# Editing a minibinder against a DinB family protein

The target was a DinB family protein from an Armatimonadota bacterium, possibly a single domain of it. Its site combined aromatic helical surfaces with loops rich in charged residues.

Target sequence: MTLPLPACLYLVNSLDNTPAALTALLSPLPTNDPIWDTSPDPDRFPLREIVAHLADWEDVWRERLERTLIEDNPLIPRPDINQRAEKQGYADADPQESLAHFQERRVRLTTWLRSLPTDAWSRPARFDRMGDLTMDGLVALALAHDSYHVRQISEWLAAD

Starting 82-residue minibinder: MKLTPQEVVEAMGIMRIAFDTHNRGEVVDLLRQALPDLSKEDAERLYDELDPLFDKYGSDEGFEEFMREQGVDPSKFPRYRR

At the outset, the binder's first helix set T21 against target W57, W61 and H145, while binder D20 paired with target R64. The second helix lay against target R44, Y148 and R151. All structures and binding changes described here were computed from modelled interfaces, not measured.

## D20->E, E26->K and R82->W

The first variant combined D20->E, E26->K and R82->W, and its modelled interaction was far weaker than that of the start. It could not be placed reliably, so its contacts were unknown. Binder E26 had rested against target R44 and Y148, and lysine may have been repelled by the arginine, although the other edits could share the blame.

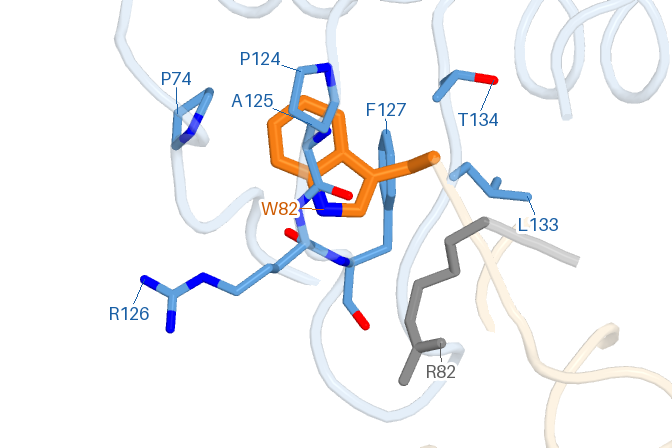
R82->W overlaid on the earlier pose near target P124, F127 and L133, with the old side chain gray, the new one orange and target residues blue. In every panel, a dashed line is a polar contact in that particular model; a bond that most other predictions lack is treated as absent in the text.

## E26->L, D29->N and R81->Q

With E26->L, D29->N and R81->Q, the modelled interaction again became much weaker, and no dependable pose emerged. Binder D29, in the second helix, had formed salt bridges with target R44 and R151. Neutralizing it together with E26 probably removed the charge complementing this basic patch. Binder R81, in the tail, had only grazed target M1.

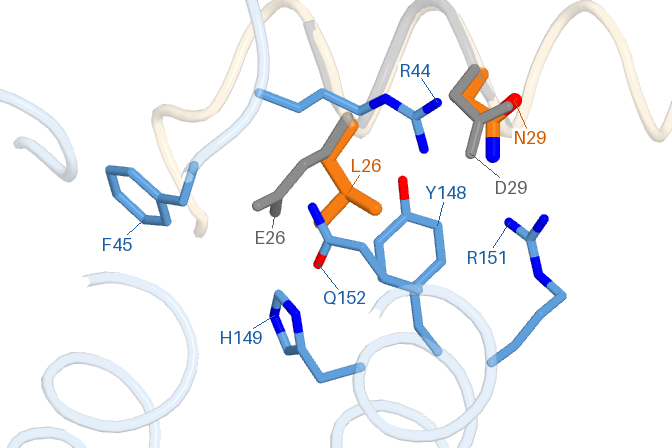
E26->L and D29->N overlaid on the earlier pose near target R44, Y148 and R151.

## I17->Q, N23->H and E26->Q

The edits I17->Q, N23->H and E26->Q greatly weakened the modelled interaction and left the binding geometry uncertain. Binder I17 had touched target M130, a hydrophobic partner presumably less suited to glutamine, and binder N23 had met target I81. The acid near target R44 was also removed, so no single cause could be identified.

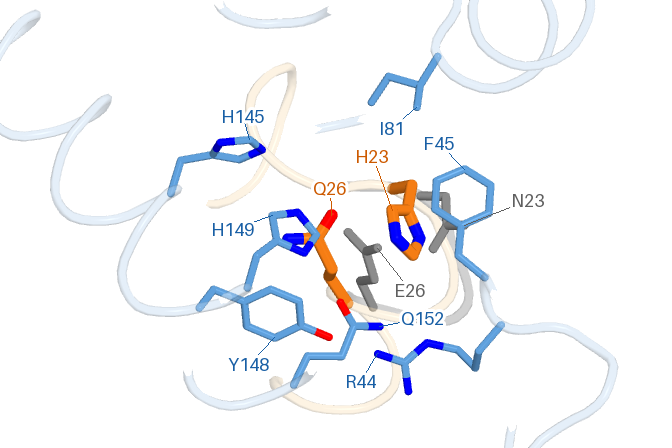
E26->Q and N23->H with target R44, F45, I81 and Y148.

## D20->E, L30->F and D60->F

A weaker modelled interaction followed D20->E, L30->F and D60->F. Binder E20 reached target F127 and R129 but lost the salt bridge to R64, and neighbouring binder T21 left target H145. Binder F30 kept leucine's contact with target Y148, whereas F60, in the fourth helix, gave up target G131 and D132. These losses may have outweighed the new contacts.

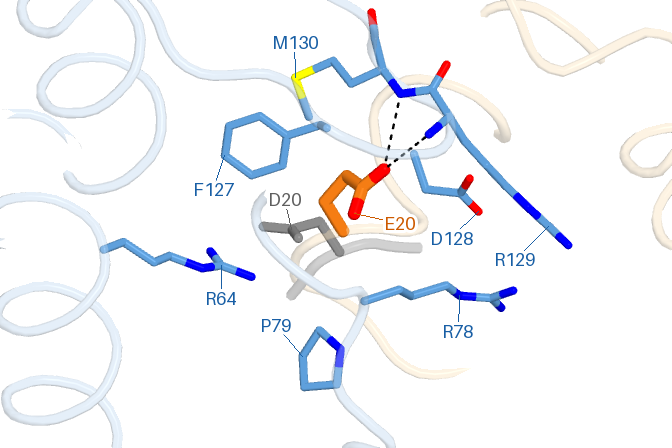
D20->E with target R64, F127, R129 and M130.

## D29->E and K40->F

Pairing D29->E with K40->F also weakened the modelled interaction. Binder E29 retained both salt bridges, but its longer side chain came close to the like charge of target E155. In the third helix, phenylalanine abolished the bridges from binder K40 to target D41 and D43. Either electrostatic change could explain the result.

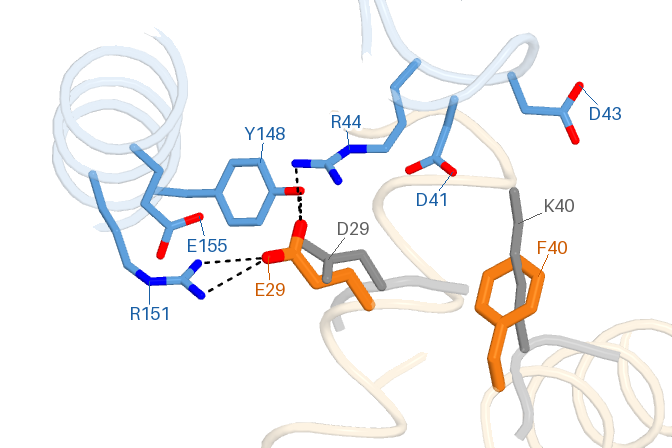
D29->E and K40->F with target D41, D43, R44, R151 and E155.

## D20->E, H22->G and R82->N

After D20->E, H22->G and R82->N, the modelled interaction was essentially unchanged, and the start remained the running best. Here binder E20 kept the bridge to target R64 and added backbone hydrogen bonds to H53 and H145. Binder G22 lost histidine's contact with target Y148, while binder T21 exchanged target W57 and W61 for Y148. Gains and losses plausibly cancelled.

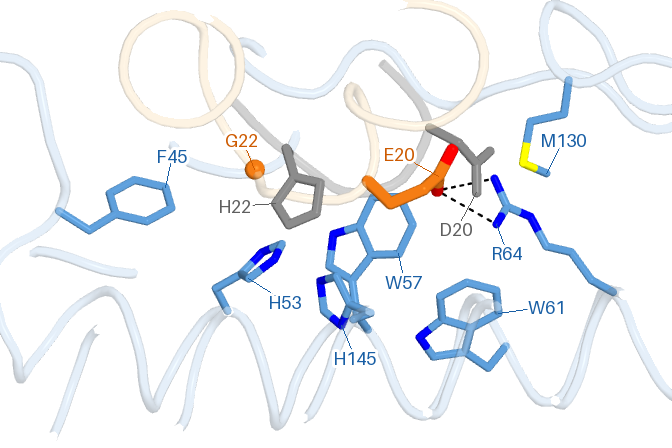
D20->E and H22->G near target H53, W57, R64 and H145, with the old binder overlaid on the new pose.

## M12->L, T21->S and F54->L

The variant carrying M12->L, T21->S and F54->L strengthened the modelled interaction and became the running best. Binder S21 preserved threonine's contacts with target W57, W61 and H145, and binder H22 now also reached H145. Removing a methyl group may have eased the fit among these rings. Binder L12 and L54 made little or no contact, but could have contributed through internal packing.

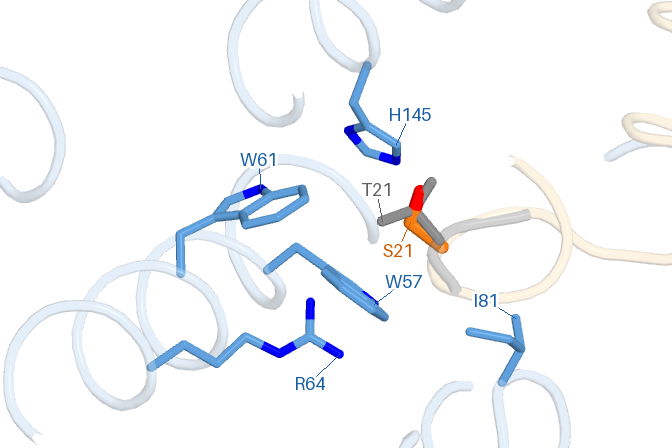
T21->S with target W57, W61 and H145.

## F19->I and D60->Y

Introducing F19->I and D60->Y left the modelled interaction about level, and neither was kept. Binder position 19 moved from target R78 to R129, and binder Y60 lost the contacts with target G131 and D132. Possible compensation came from the binder's third helix, where D51 formed a salt bridge with target R129 and L54 settled against that arginine.

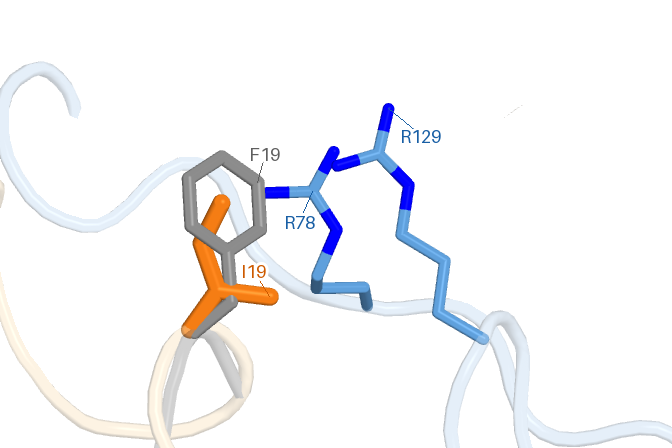
F19->I with target R78 and R129.

## E26->D and R81->F

With E26->D and R81->F, the modelled interaction grew stronger, and both edits were carried forward. Where binder E26 had simply leaned on target R44, D26 formed a salt bridge, while keeping target Y148 and hydrogen bonding to Q152. The shorter acid probably positioned its charge better. Binder position 81 had no persistent contact before or after, though its effect was not isolated.

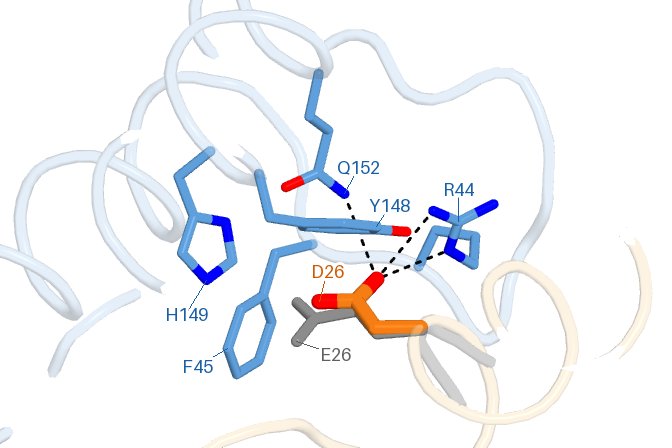
E26->D with target R44, Y148 and Q152.

## D20->E and S21->I

Together, D20->E and S21->I made the modelled interaction weaker. Binder E20 still bridged to target R64, and binder I21 still met the tryptophans, but the backbone hydrogen bond to target H53 disappeared. Binder D26 also lost target Q152. Two larger side chains at the end of the first helix may have shifted the binder.

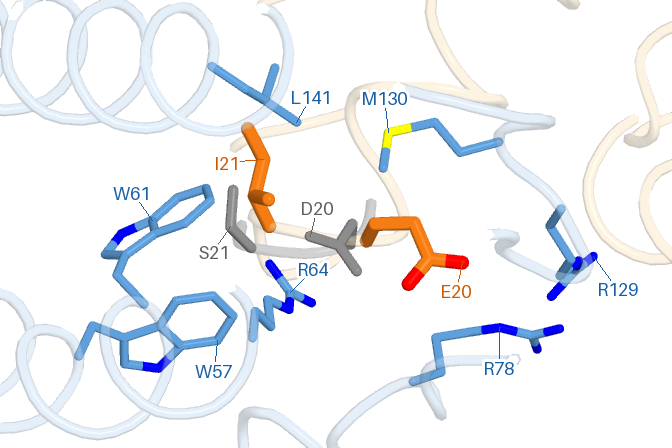
D20->E and S21->I with target W57, W61, R64 and M130.

## D20->W, K40->Q and R82->E

The combination of D20->W, K40->Q and R82->E produced a far weaker modelled interaction. Binder W20 spread across target I76, P77, R78 and F127 but could not pair ionically with R64, and binder Q40 lost the bridge to target D41. The added aromatic surface apparently did not replace those charge pairs.

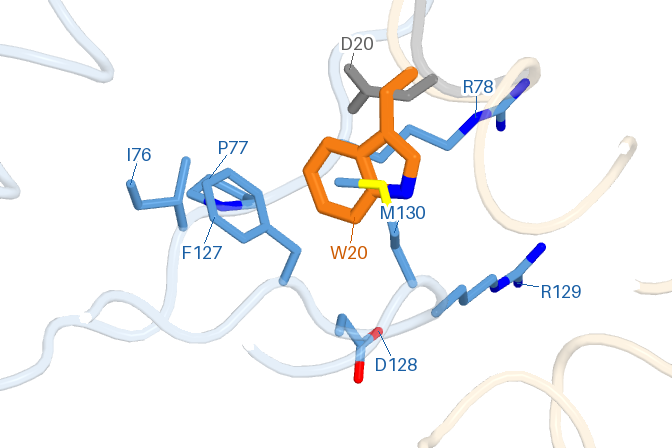
D20->W with target I76, P77, R78 and F127.

## F19->L, N23->P and D42->E

The edits F19->L, N23->P and D42->E gave a stronger modelled interaction and entered the running best. In the loop after the binder's first helix, N23 had only skimmed the target, whereas P23 nestled against target F45 and I81. Proline's nonpolar ring may have suited these residues while stiffening the loop. Binder L19 largely withdrew from target R78 and R129, and binder E42 made no lasting contact; individual contributions were unresolved.

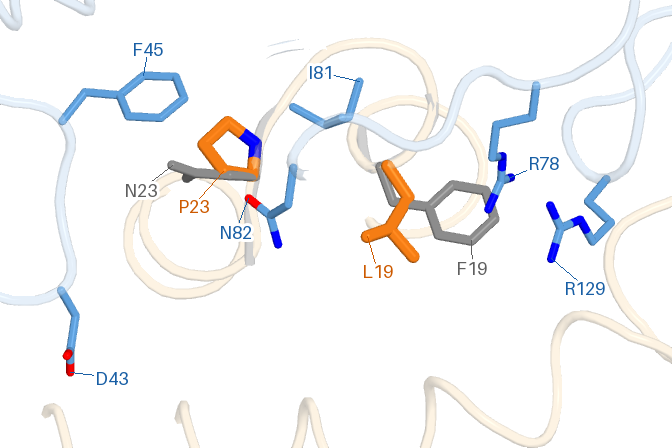
N23->P and F19->L with target F45, R78 and I81.

## D20->E, G25->H and L54->P

Under D20->E, G25->H and L54->P, the modelled interaction weakened sharply. The local contacts did not explain this: binder E20 retained target R64, and binder H25 engaged target D43, R44 and F45. Proline, which lacks a backbone amide hydrogen, may have distorted the third helix, consistent with binder D60 losing its hold on target G131 and D132.

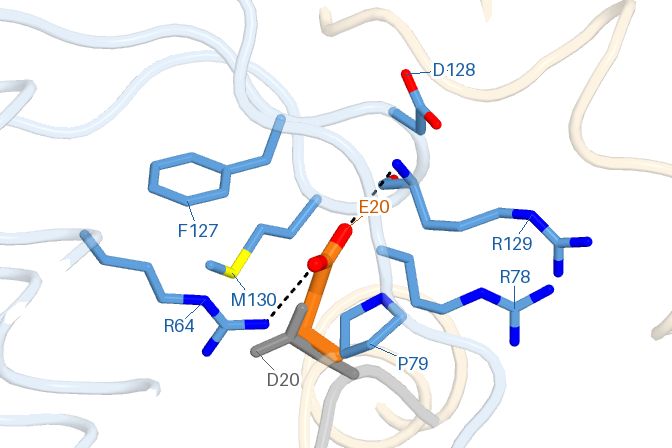
D20->E with target R64, F127, R129 and M130.

## D20->Y, D26->E and D29->E

A much weaker modelled interaction resulted from D20->Y, D26->E and D29->E. Binder Y20 gained hydrogen bonds to target D128 and R129 but lost the R64 salt bridge. Both new glutamates paired with target R44, yet binder E29 abandoned target Y148 and R151. The loss of two arginine partnerships was a likely cause.

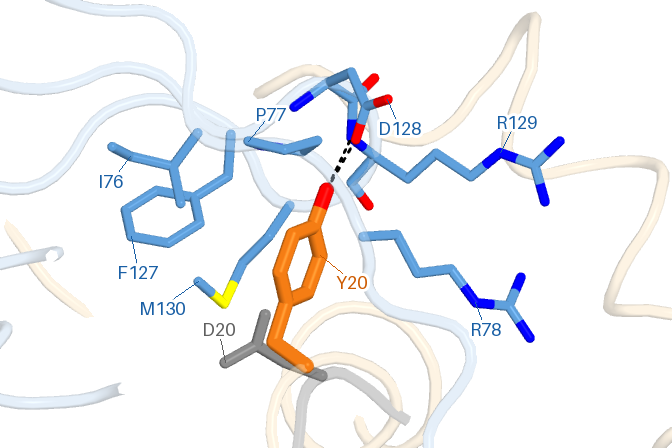
D20->Y with target P77, F127, D128 and R129.

## S21->L, D29->I and Y80->S

Combining S21->L, D29->I and Y80->S made the modelled interaction far weaker. Binder L21 reached target L141 but lost its backbone hydrogen bonds, and binder I29 could not bond to target Y148 or R151. In the binder's tail, Y80 had covered target L133, T134 and G137 and hydrogen bonded to T134 and D136; serine kept none of this. Each edit removed a plausible anchor.

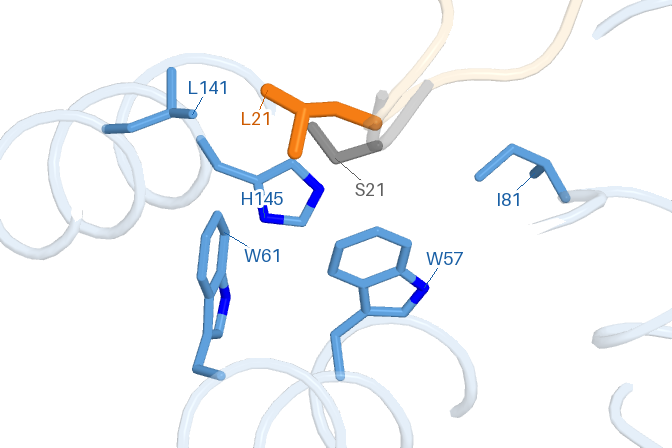
S21->L with target W57, W61, L141 and H145.

## I17->W, L19->D and L54->Y

The modelled interaction became weaker with I17->W, L19->D and L54->Y. Binder W17 traded target M130 and L141 for L133. Binder D19 gained salt bridges to target R78 and R129, and binder Y54 also met R129, but binder D55 lost its bridge to that arginine. Disturbing isoleucine's hydrophobic fit may have cost more than the new pairs supplied.

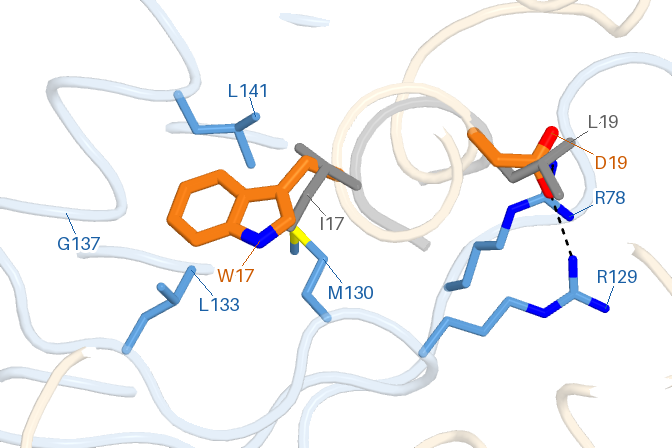
I17->W and L19->D with target R78, R129, M130 and L133.

## The final design and the target's preferences

The best design overall carried M12->L, F19->L, T21->S, N23->P, E26->D, D42->E, F54->L and R81->F. Its modelled interaction was far stronger than that of the start, and its interface was predicted with confidence.

Final sequence: MKLTPQEVVEALGIMRIALDSHPRGDVVDLLRQALPDLSKEEAERLYDELDPLLDKYGSDEGFEEFMREQGVDPSKFPRYFR

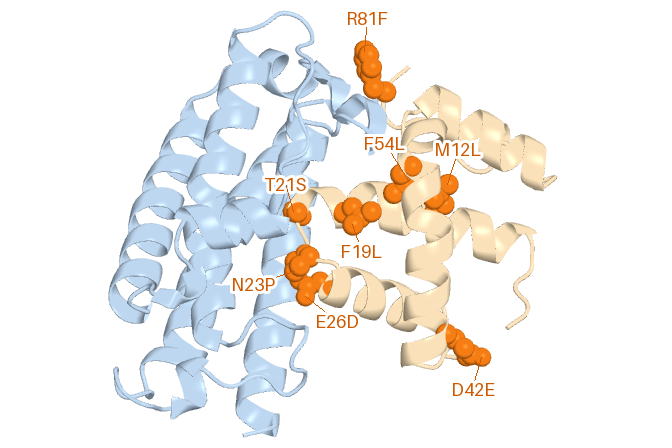
The final complex, with the target pale blue, the binder pale orange and side chains that differ from the start as orange spheres.

Because edits came in groups, preferences at single positions remained inferences. The predictions favored short acids at binder positions 20, 26 and 29, facing target R64, R44 and R151 respectively, and lysine at binder position 40 opposite target D41. They also favored a small serine at binder position 21 among target W57, W61 and H145, and proline at loop position 23 against target F45 and I81. Further support came from binder I17 on target M130 and L141, binder H22 and L30 on target Y148, and binder Y80 beside target L133 and T134.

The predictions disfavored variants that removed those charges, enlarged binder positions 17 or 21, shortened Y80 or put proline in the third helix. At binder position 20, glutamate was at best tolerated, and aromatic residues accompanied much weaker modelled interactions despite touching more of the target.